Fitting a minibinder to a phage gp6-like connector protein

A tyrosine sits in a loop of our target, the phage gp6-like head-tail connector protein, at one end of a mostly helical site. The starting design, a 72-residue minibinder, gathers side chains from its first and third helices around that ring, then continues across nonpolar residues bordered by arginines and lysines.

Target sequence: MLYEYEEMQFTDELLGKEVLPQHVERAEKALYAFAKRLGVLEGDIVRSYLVDELVQLYIYRFVCVDKAYALPGAYTRDGSTDDFYSKKLQYIDERITMCEKQITPEELTGDPTKYARYRTVEIFRG

Starting binder sequence: SEKLSNKEVVQALLDIYDELAELDDEDPKDIEIARQLKEKAIDVMNKLEGPPDILIAYIYKFVMEDIDIFLQ

Predicted starting complex, target first:
Amino acid sequence: MLYEYEEMQFTDELLGKEVLPQHVERAEKALYAFAKRLGVLEGDIVRSYLVDELVQLYIYRFVCVDKAYALPGAYTRDGSTDDFYSKKLQYIDERITMCEKQITPEELTGDPTKYARYRTVEIFRG
Amino acid sequence: SEKLSNKEVVQALLDIYDELAELDDEDPKDIEIARQLKEKAIDVMNKLEGPPDILIAYIYKFVMEDIDIFLQ
């Protein structure tokens, strides 16, 4: 487990207040799925600035998803809370896309030799 | 009575995602559970009264993508 709710600093002033432990757990799982998409085992993941940023974005994605449908309350205007979290979700999804494009297997592992060469990987795996 | 509200579908999809998070992709029993979760997500979507809205479609997409990655 790379990320623990009790030790994290949440950088978004509004969404950070809404973060629960389950959002962090879901976000680490999303990181593992992203890593596996790049051929990186979850046990090989090392934290870095970019990886931590991606995890923050996954956390806020899950906050926004929860909040977009959790909606009666004294402050509900005709979709104002829904509209706020839906707009935040769109922005966060765009940032996730950009951040995922920047992260390579070398960034995920801190090891340029483990996943670096297409030819070596292909020979070793079959 | 067999239909779910949008809120209930969202919660069911997130529960599926949470269940997937507990599985080990090297354990054959957990691989079979993940296959069952895929079928469950499809069944949950079929319980909508109408077409999924944009947010439900987005949630369904990333849940199914991560299940497929687990199963690859």
């Amino acid at each position: 487990m790379l990320y623990e709710y009790e030790e994290m600093q949440f950088t978004d002033e509004l969404l950070g207040k809404e973060v629960l432990p389950q959002h962090v757990e879901r976000a680490e799982k999303a990181l593992y799925a992203f890593a596996k998409r790049l051929g990186v085992l979850e046990g090989d993941i090392v934290r870095s600035y970019l990886v931590d940023e991606l995890v923050q974005l996954y956390i806020y994605r899950f906050v926004c998803v929860d909040k977009a449908y959790a909606l009666p309350g004294a402050y509900t205007r005709d979709g104002s809370t829904d509209d706020f979290y839906s707009k935040k979700l769109q922005y966060i999804d765009e940032r996730i896309t950009m951040c995922e494009k920047q992260i390579t297997p070398e960034e995920l592992t801190g090891d340029p030799t483990k996943y670096a060469r297409y030819r070596t990987v292909e020979i070793f795996r079959g | 009575s067999e239909k779910l509200s949008n809120k209930e579908v969202v919660q069911a999809l997130l529960d599926i995602y949470d269940e997937l998070a507990e599985l080990d992709d090297e354990d054959p029993k957990d691989i079979e559970i993940a296959r069952q979760l895929k079928e469950k997500a499809i069944d949950v979507m079929n319980k909508l009264e109408g077409p999924p809205d944009i947010l439900i479609a987005y949630i369904y997409k990333f849940v199914m993508e991560d299940i497929d990655i687990f199963l690859q």

All structures and outcomes here are computed predictions, not laboratory measurements. Each round mutates the running best, initially the starting design, and is ranked against it.

Round 1. With Tyr17Ile + Asp53Phe + Leu55Trp, the predicted interface is far worse than that of the running best. Beforehand, binder Tyr17 lies against target Arg26 and Phe62 and hydrogen-bonds to the Ala30 backbone. Binder Asp53 hydrogen-bonds to target Tyr69, while Leu55 touches that ring and target Leu89. The variant cannot be placed reliably, and no single mutation can be blamed.

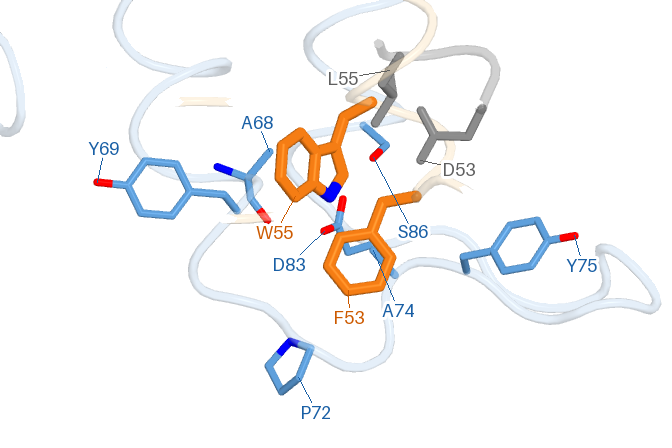
Leu55Trp and Asp53Phe near target Ala68, Tyr69 and Ser86, with old side chains gray, new ones orange and target residues blue. Each close-up shows one of several predicted models, with close polar atoms joined by dashes; the discussion ignores those that don't recur across predictions.

Round 2. The modelled grip of Asp53Asn + Leu55Phe + Phe70Leu loosens greatly. Two mutations alter neighbors of target Tyr69, and the third replaces a residue joined to target Lys36 by a backbone hydrogen bond. No dependable complex emerges, so the new contacts are unknown.

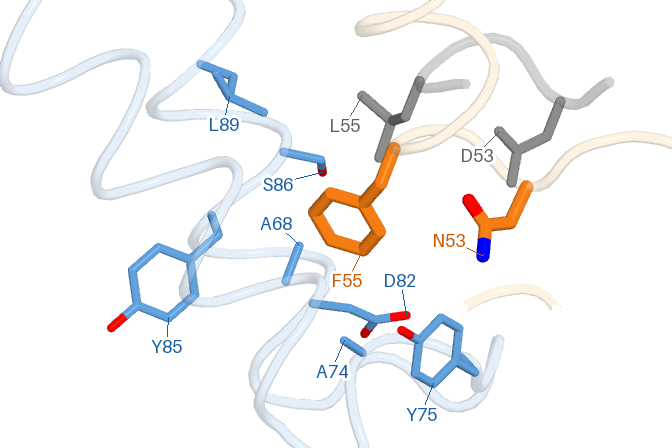
Leu55Phe and Asp53Asn near target Ala68, Tyr75, Ser86 and Leu89.

Round 3. With Ile69Glu installed, the design is expected to be an inferior binder. This third-helix isoleucine rests against target Ala33, Lys36 and Arg37. Glutamate keeps the latter two and adds a backbone hydrogen bond with Lys36, but loses Ala33 and forms no salt bridge. Despite the positive charges nearby, the spot appears to prefer nonpolar packing.

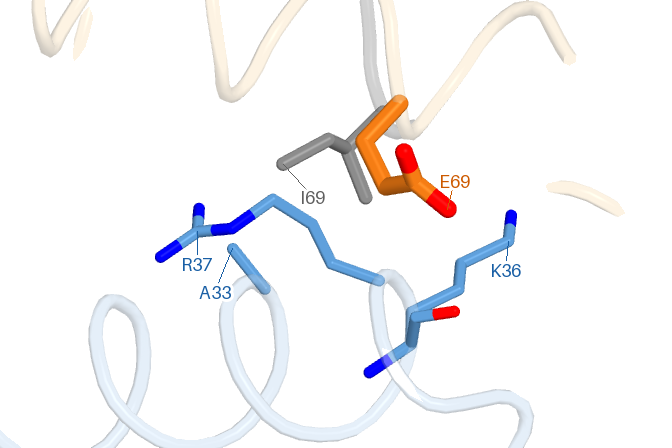
Ile69Glu beside target Ala33, Lys36 and Arg37.

Round 4. For Asp25Tyr + Phe62Glu + Asp66Ile, the computed verdict is a severely impaired binder. Originally, binder Asp25 pairs with target Lys36, binder Phe62 meets target Arg61 and Phe62, and binder Asp66 touches target Ala33. Giving up a salt bridge and an aromatic contact together could be costly, but the variant's placement is too uncertain to tell.

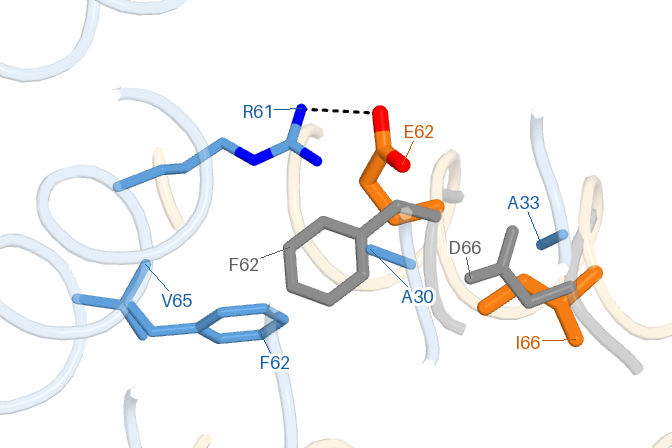
Phe62Glu and Asp66Ile with target Ala33, Arg61 and Phe62.

Round 5. Introducing Val10Trp + Ala21Asp + Asp53Tyr sharply impairs predicted binding. Binder Val10 and Asp53 both contact target Tyr69 beforehand, and Ala21 touches target Lys29. Two large rings might crowd the tyrosine's loop, although there is no trustworthy structure to check that against.

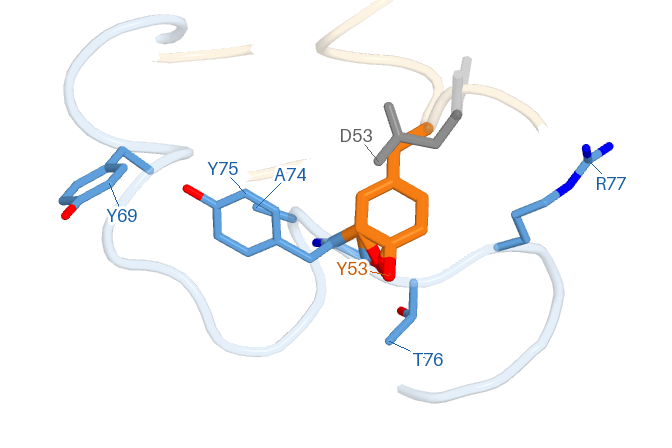
Asp53Tyr near target Tyr69, Tyr75 and Arg77.

Round 6. Leu14Gln gives a worse predicted interface than the running best. The first-helix leucine touches target Arg26 and Val65. Glutamine keeps Val65 and gains a hydrogen bond to target Asp66, but lets go of Arg26. Polar groups pay a price for leaving water, and the new bond probably fails to cover both that and the lost packing.

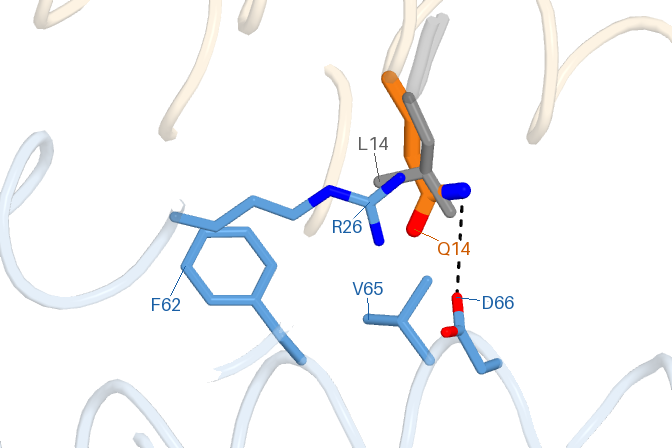
Leu14Gln among target Arg26, Phe62, Val65 and Asp66.

Round 7. With Lys7Ile, the computed grip stays about the same. The first-helix lysine only grazes target Tyr69, whereas isoleucine settles against it. An added contact need not be an advantage, and the running best keeps its lysine.

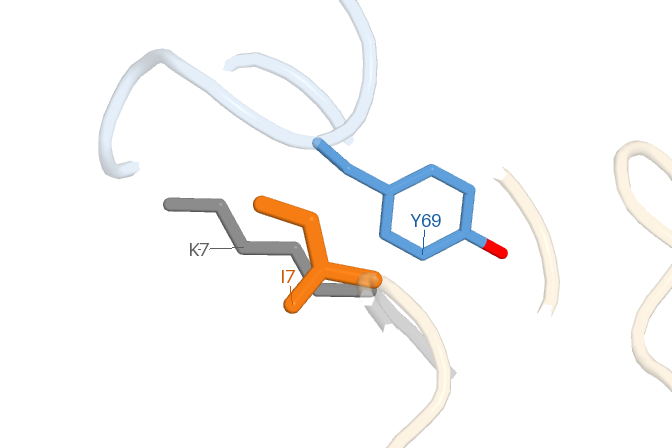
Lys7Ile next to target Tyr69.

Round 8. Carrying Phe70Leu, the design is predicted to be a far poorer binder. Near the end of the third helix, phenylalanine makes a backbone hydrogen bond with target Lys36, which leucine hardly reaches. Binder Asp66 and Ile69 also leave target Ala33. Binder Leu55 gains target Ala68, and Asp66 gains a salt bridge to target Arg37, without rescuing the design. The ring may help seat this end of the helix.

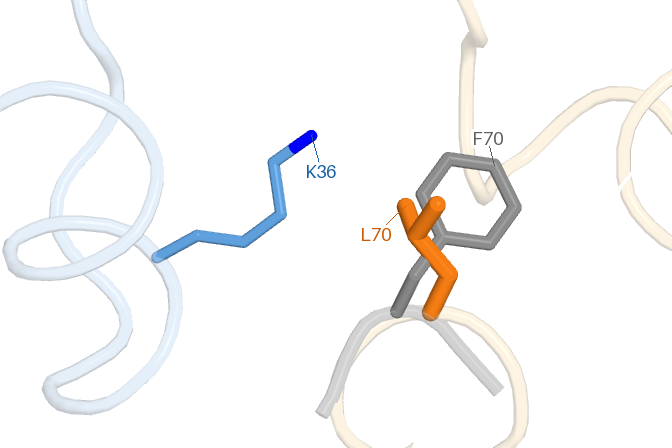
Phe70Leu near target Lys36, with the old binder laid onto the new pose.

Round 9. The modelled verdict on Leu20Asp is an impaired binder. Neither side chain makes lasting contact with the target, yet binder Asp66 loses its contact with target Ala33. The effect is presumably indirect: aspartate is charged and a poor helix former, so it may unsettle the binder's first helix.

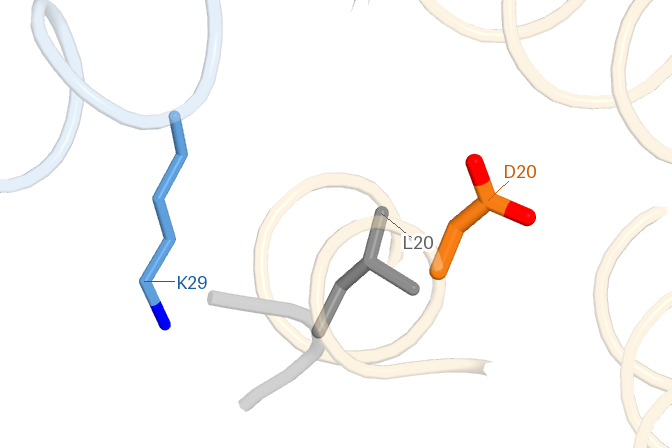
Leu20Asp with target Lys29.

Round 10. Val10Leu greatly weakens predicted binding. Valine, in the first helix, touches target Tyr69. The longer leucine also reaches target Val65, but binder Leu14 loses its own contact there. The extra carbon seems to displace a neighbor, though that alone does not explain so large a drop.

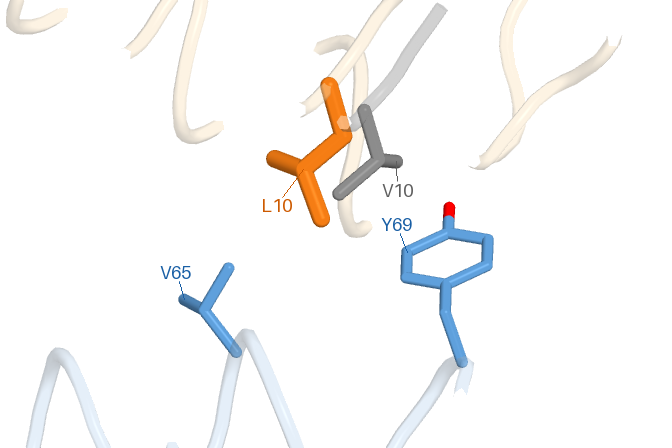
Val10Leu beside target Val65 and Tyr69.

Round 11. With Leu55Val, the predicted interface is far better than that of the running best. The third-helix leucine touches target Tyr69 and Leu89, and valine keeps both while adding Ala68 and Ser86. A shorter side chain reaching more of the target suggests that it lets the surfaces nest more closely. This variant becomes the running best.

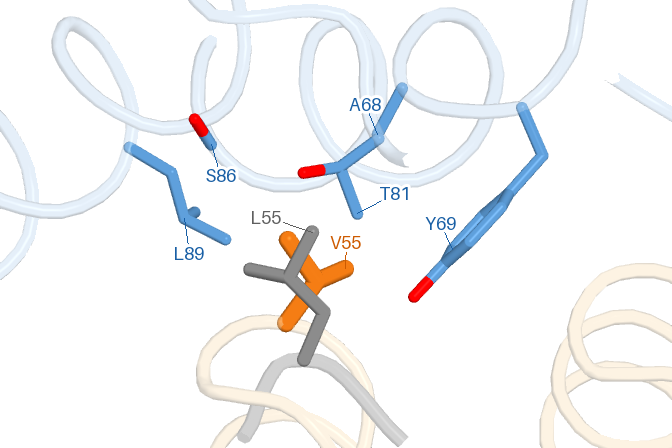
Leu55Val among target Ala68, Tyr69, Ser86 and Leu89.

Round 12. The modelled grip of Ile56Ala neither tightens nor loosens appreciably. Isoleucine leans on target Tyr69, which alanine only brushes. Other contacts shuffle: binder Asp53 now rests against that ring, and Val55 trades target Ala68 for Val65. The isoleucine's contact looks dispensable, but the mutation is not carried forward.

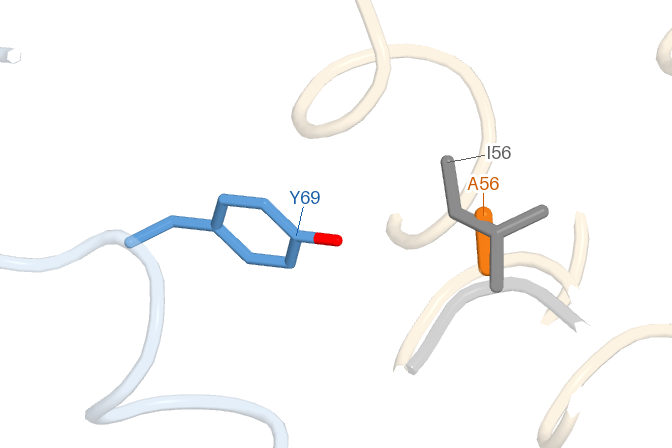
Ile56Ala next to target Tyr69.

Round 13. With Ile56Tyr in place, the design is expected to bind less well. Tyrosine also keeps little of isoleucine's contact with target Tyr69, but alanine showed that loss to be tolerable. Here binder Val55 loses target Ser86 as well as Ala68, while gaining Val65, so the bulky ring may be nudging its neighbor out of place.

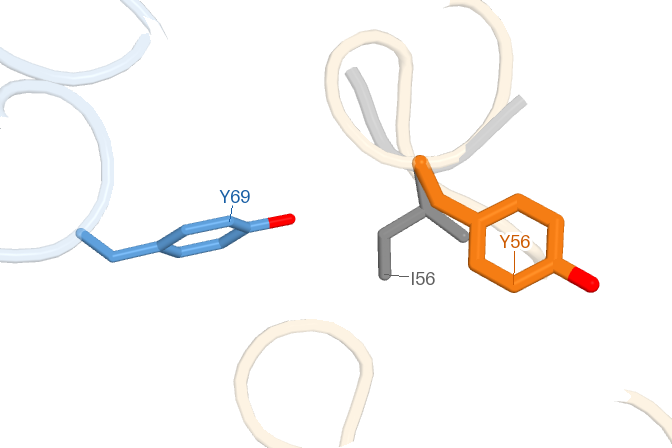
Ile56Tyr next to target Tyr69.

Round 14. For Ile69Trp, the computed verdict is a weaker binder. Isoleucine spans target Ala33, Lys36 and Arg37, whereas tryptophan keeps only Arg37. New salt bridges, from binder Glu22 to target Lys29 and binder Asp66 to target Arg37, do not make up the difference. Taken with the glutamate result, this suggests that shape matters here as well as nonpolar character.

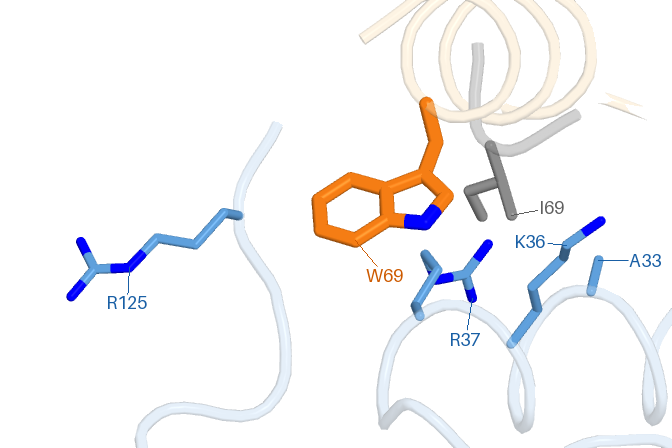
Ile69Trp with target Ala33, Lys36, Arg37 and Arg125.

Round 15. Introducing Asp25Glu + Tyr58Leu + Phe62Tyr improves predicted binding. In the binder's loop, Glu25 keeps the salt bridge to target Lys36 and adds packing against it. In the third helix, Leu58 still touches target Leu89 and Asp93, but gives up Arg61 and the hydrogen bond to Asp93. Binder Tyr62 now supplies a bond to that aspartate, keeping target Arg61 while leaving target Phe62. The handover may help, but no mutation can be credited alone. All three join the running best.

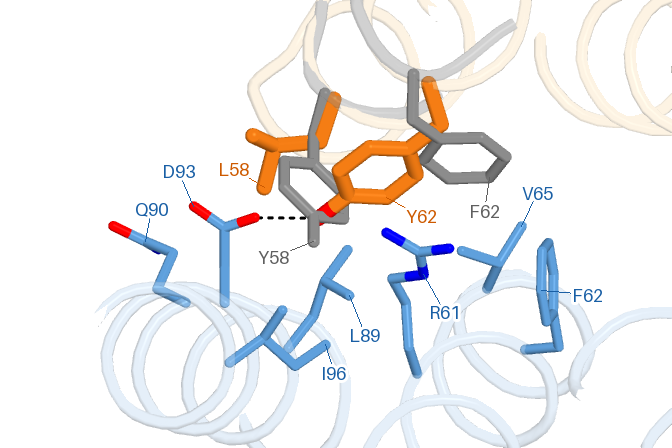
Tyr58Leu and Phe62Tyr with target Arg61, Phe62, Leu89 and Asp93.

Round 16. Lys7Leu + Glu49His + Val55His yields a far worse predicted interface than the running best. In that design, binder Lys7 touches target Tyr69, loop residue Glu49 has no consistent target partner, and Val55 nestles among target Ala68, Tyr69, Ser86 and Leu89. Histidine may be too large and polar for that niche, but with three mutations and no reliable placement, this remains a guess.

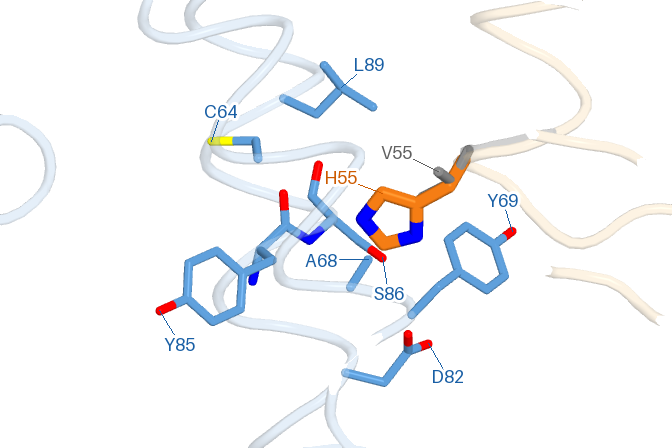
Val55His among target Ala68, Tyr69, Ser86 and Leu89.

The best design overall comes from round 15. It carries Asp25Glu + Leu55Val + Tyr58Leu + Phe62Tyr, ranks far above the start and has a confidently predicted interface.

Final binder sequence: SEKLSNKEVVQALLDIYDELAELDEEDPKDIEIARQLKEKAIDVMNKLEGPPDIVIALIYKYVMEDIDIFLQ

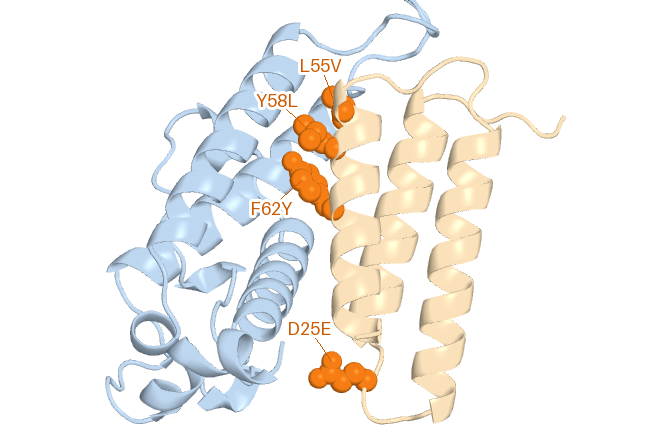
The final complex, with the target pale blue, the binder pale orange and side chains that differ from the start as orange spheres.

What does this target want from a binder? Around target Tyr69, the predictions favor compact nonpolar side chains, especially valine at binder positions 10 and 55, alongside a hydrogen bond from Asp53. Position 7 tolerates isoleucine and position 56 tolerates alanine. Along the first helix, they favor leucine over glutamine at 14, against target Arg26 and Val65. The best design also retains the ring and hydroxyl of Tyr17 and the salt bridge from Asp18 to target Arg26, though neither is tested alone.

Elsewhere, the predictions favor binder Glu25, Leu58 and Tyr62 as a set, offering an acid to target Lys36, a nonpolar surface to Leu89 and a hydroxyl to Asp93. The binder's third helix does best ending with isoleucine at 69 and phenylalanine at 70. The models argue against extra bulk at binder positions 10, 55, 56 and 69, and against acids at 20 and 69. A new hydrogen bond or salt bridge should always be weighed against the packing lost along with it.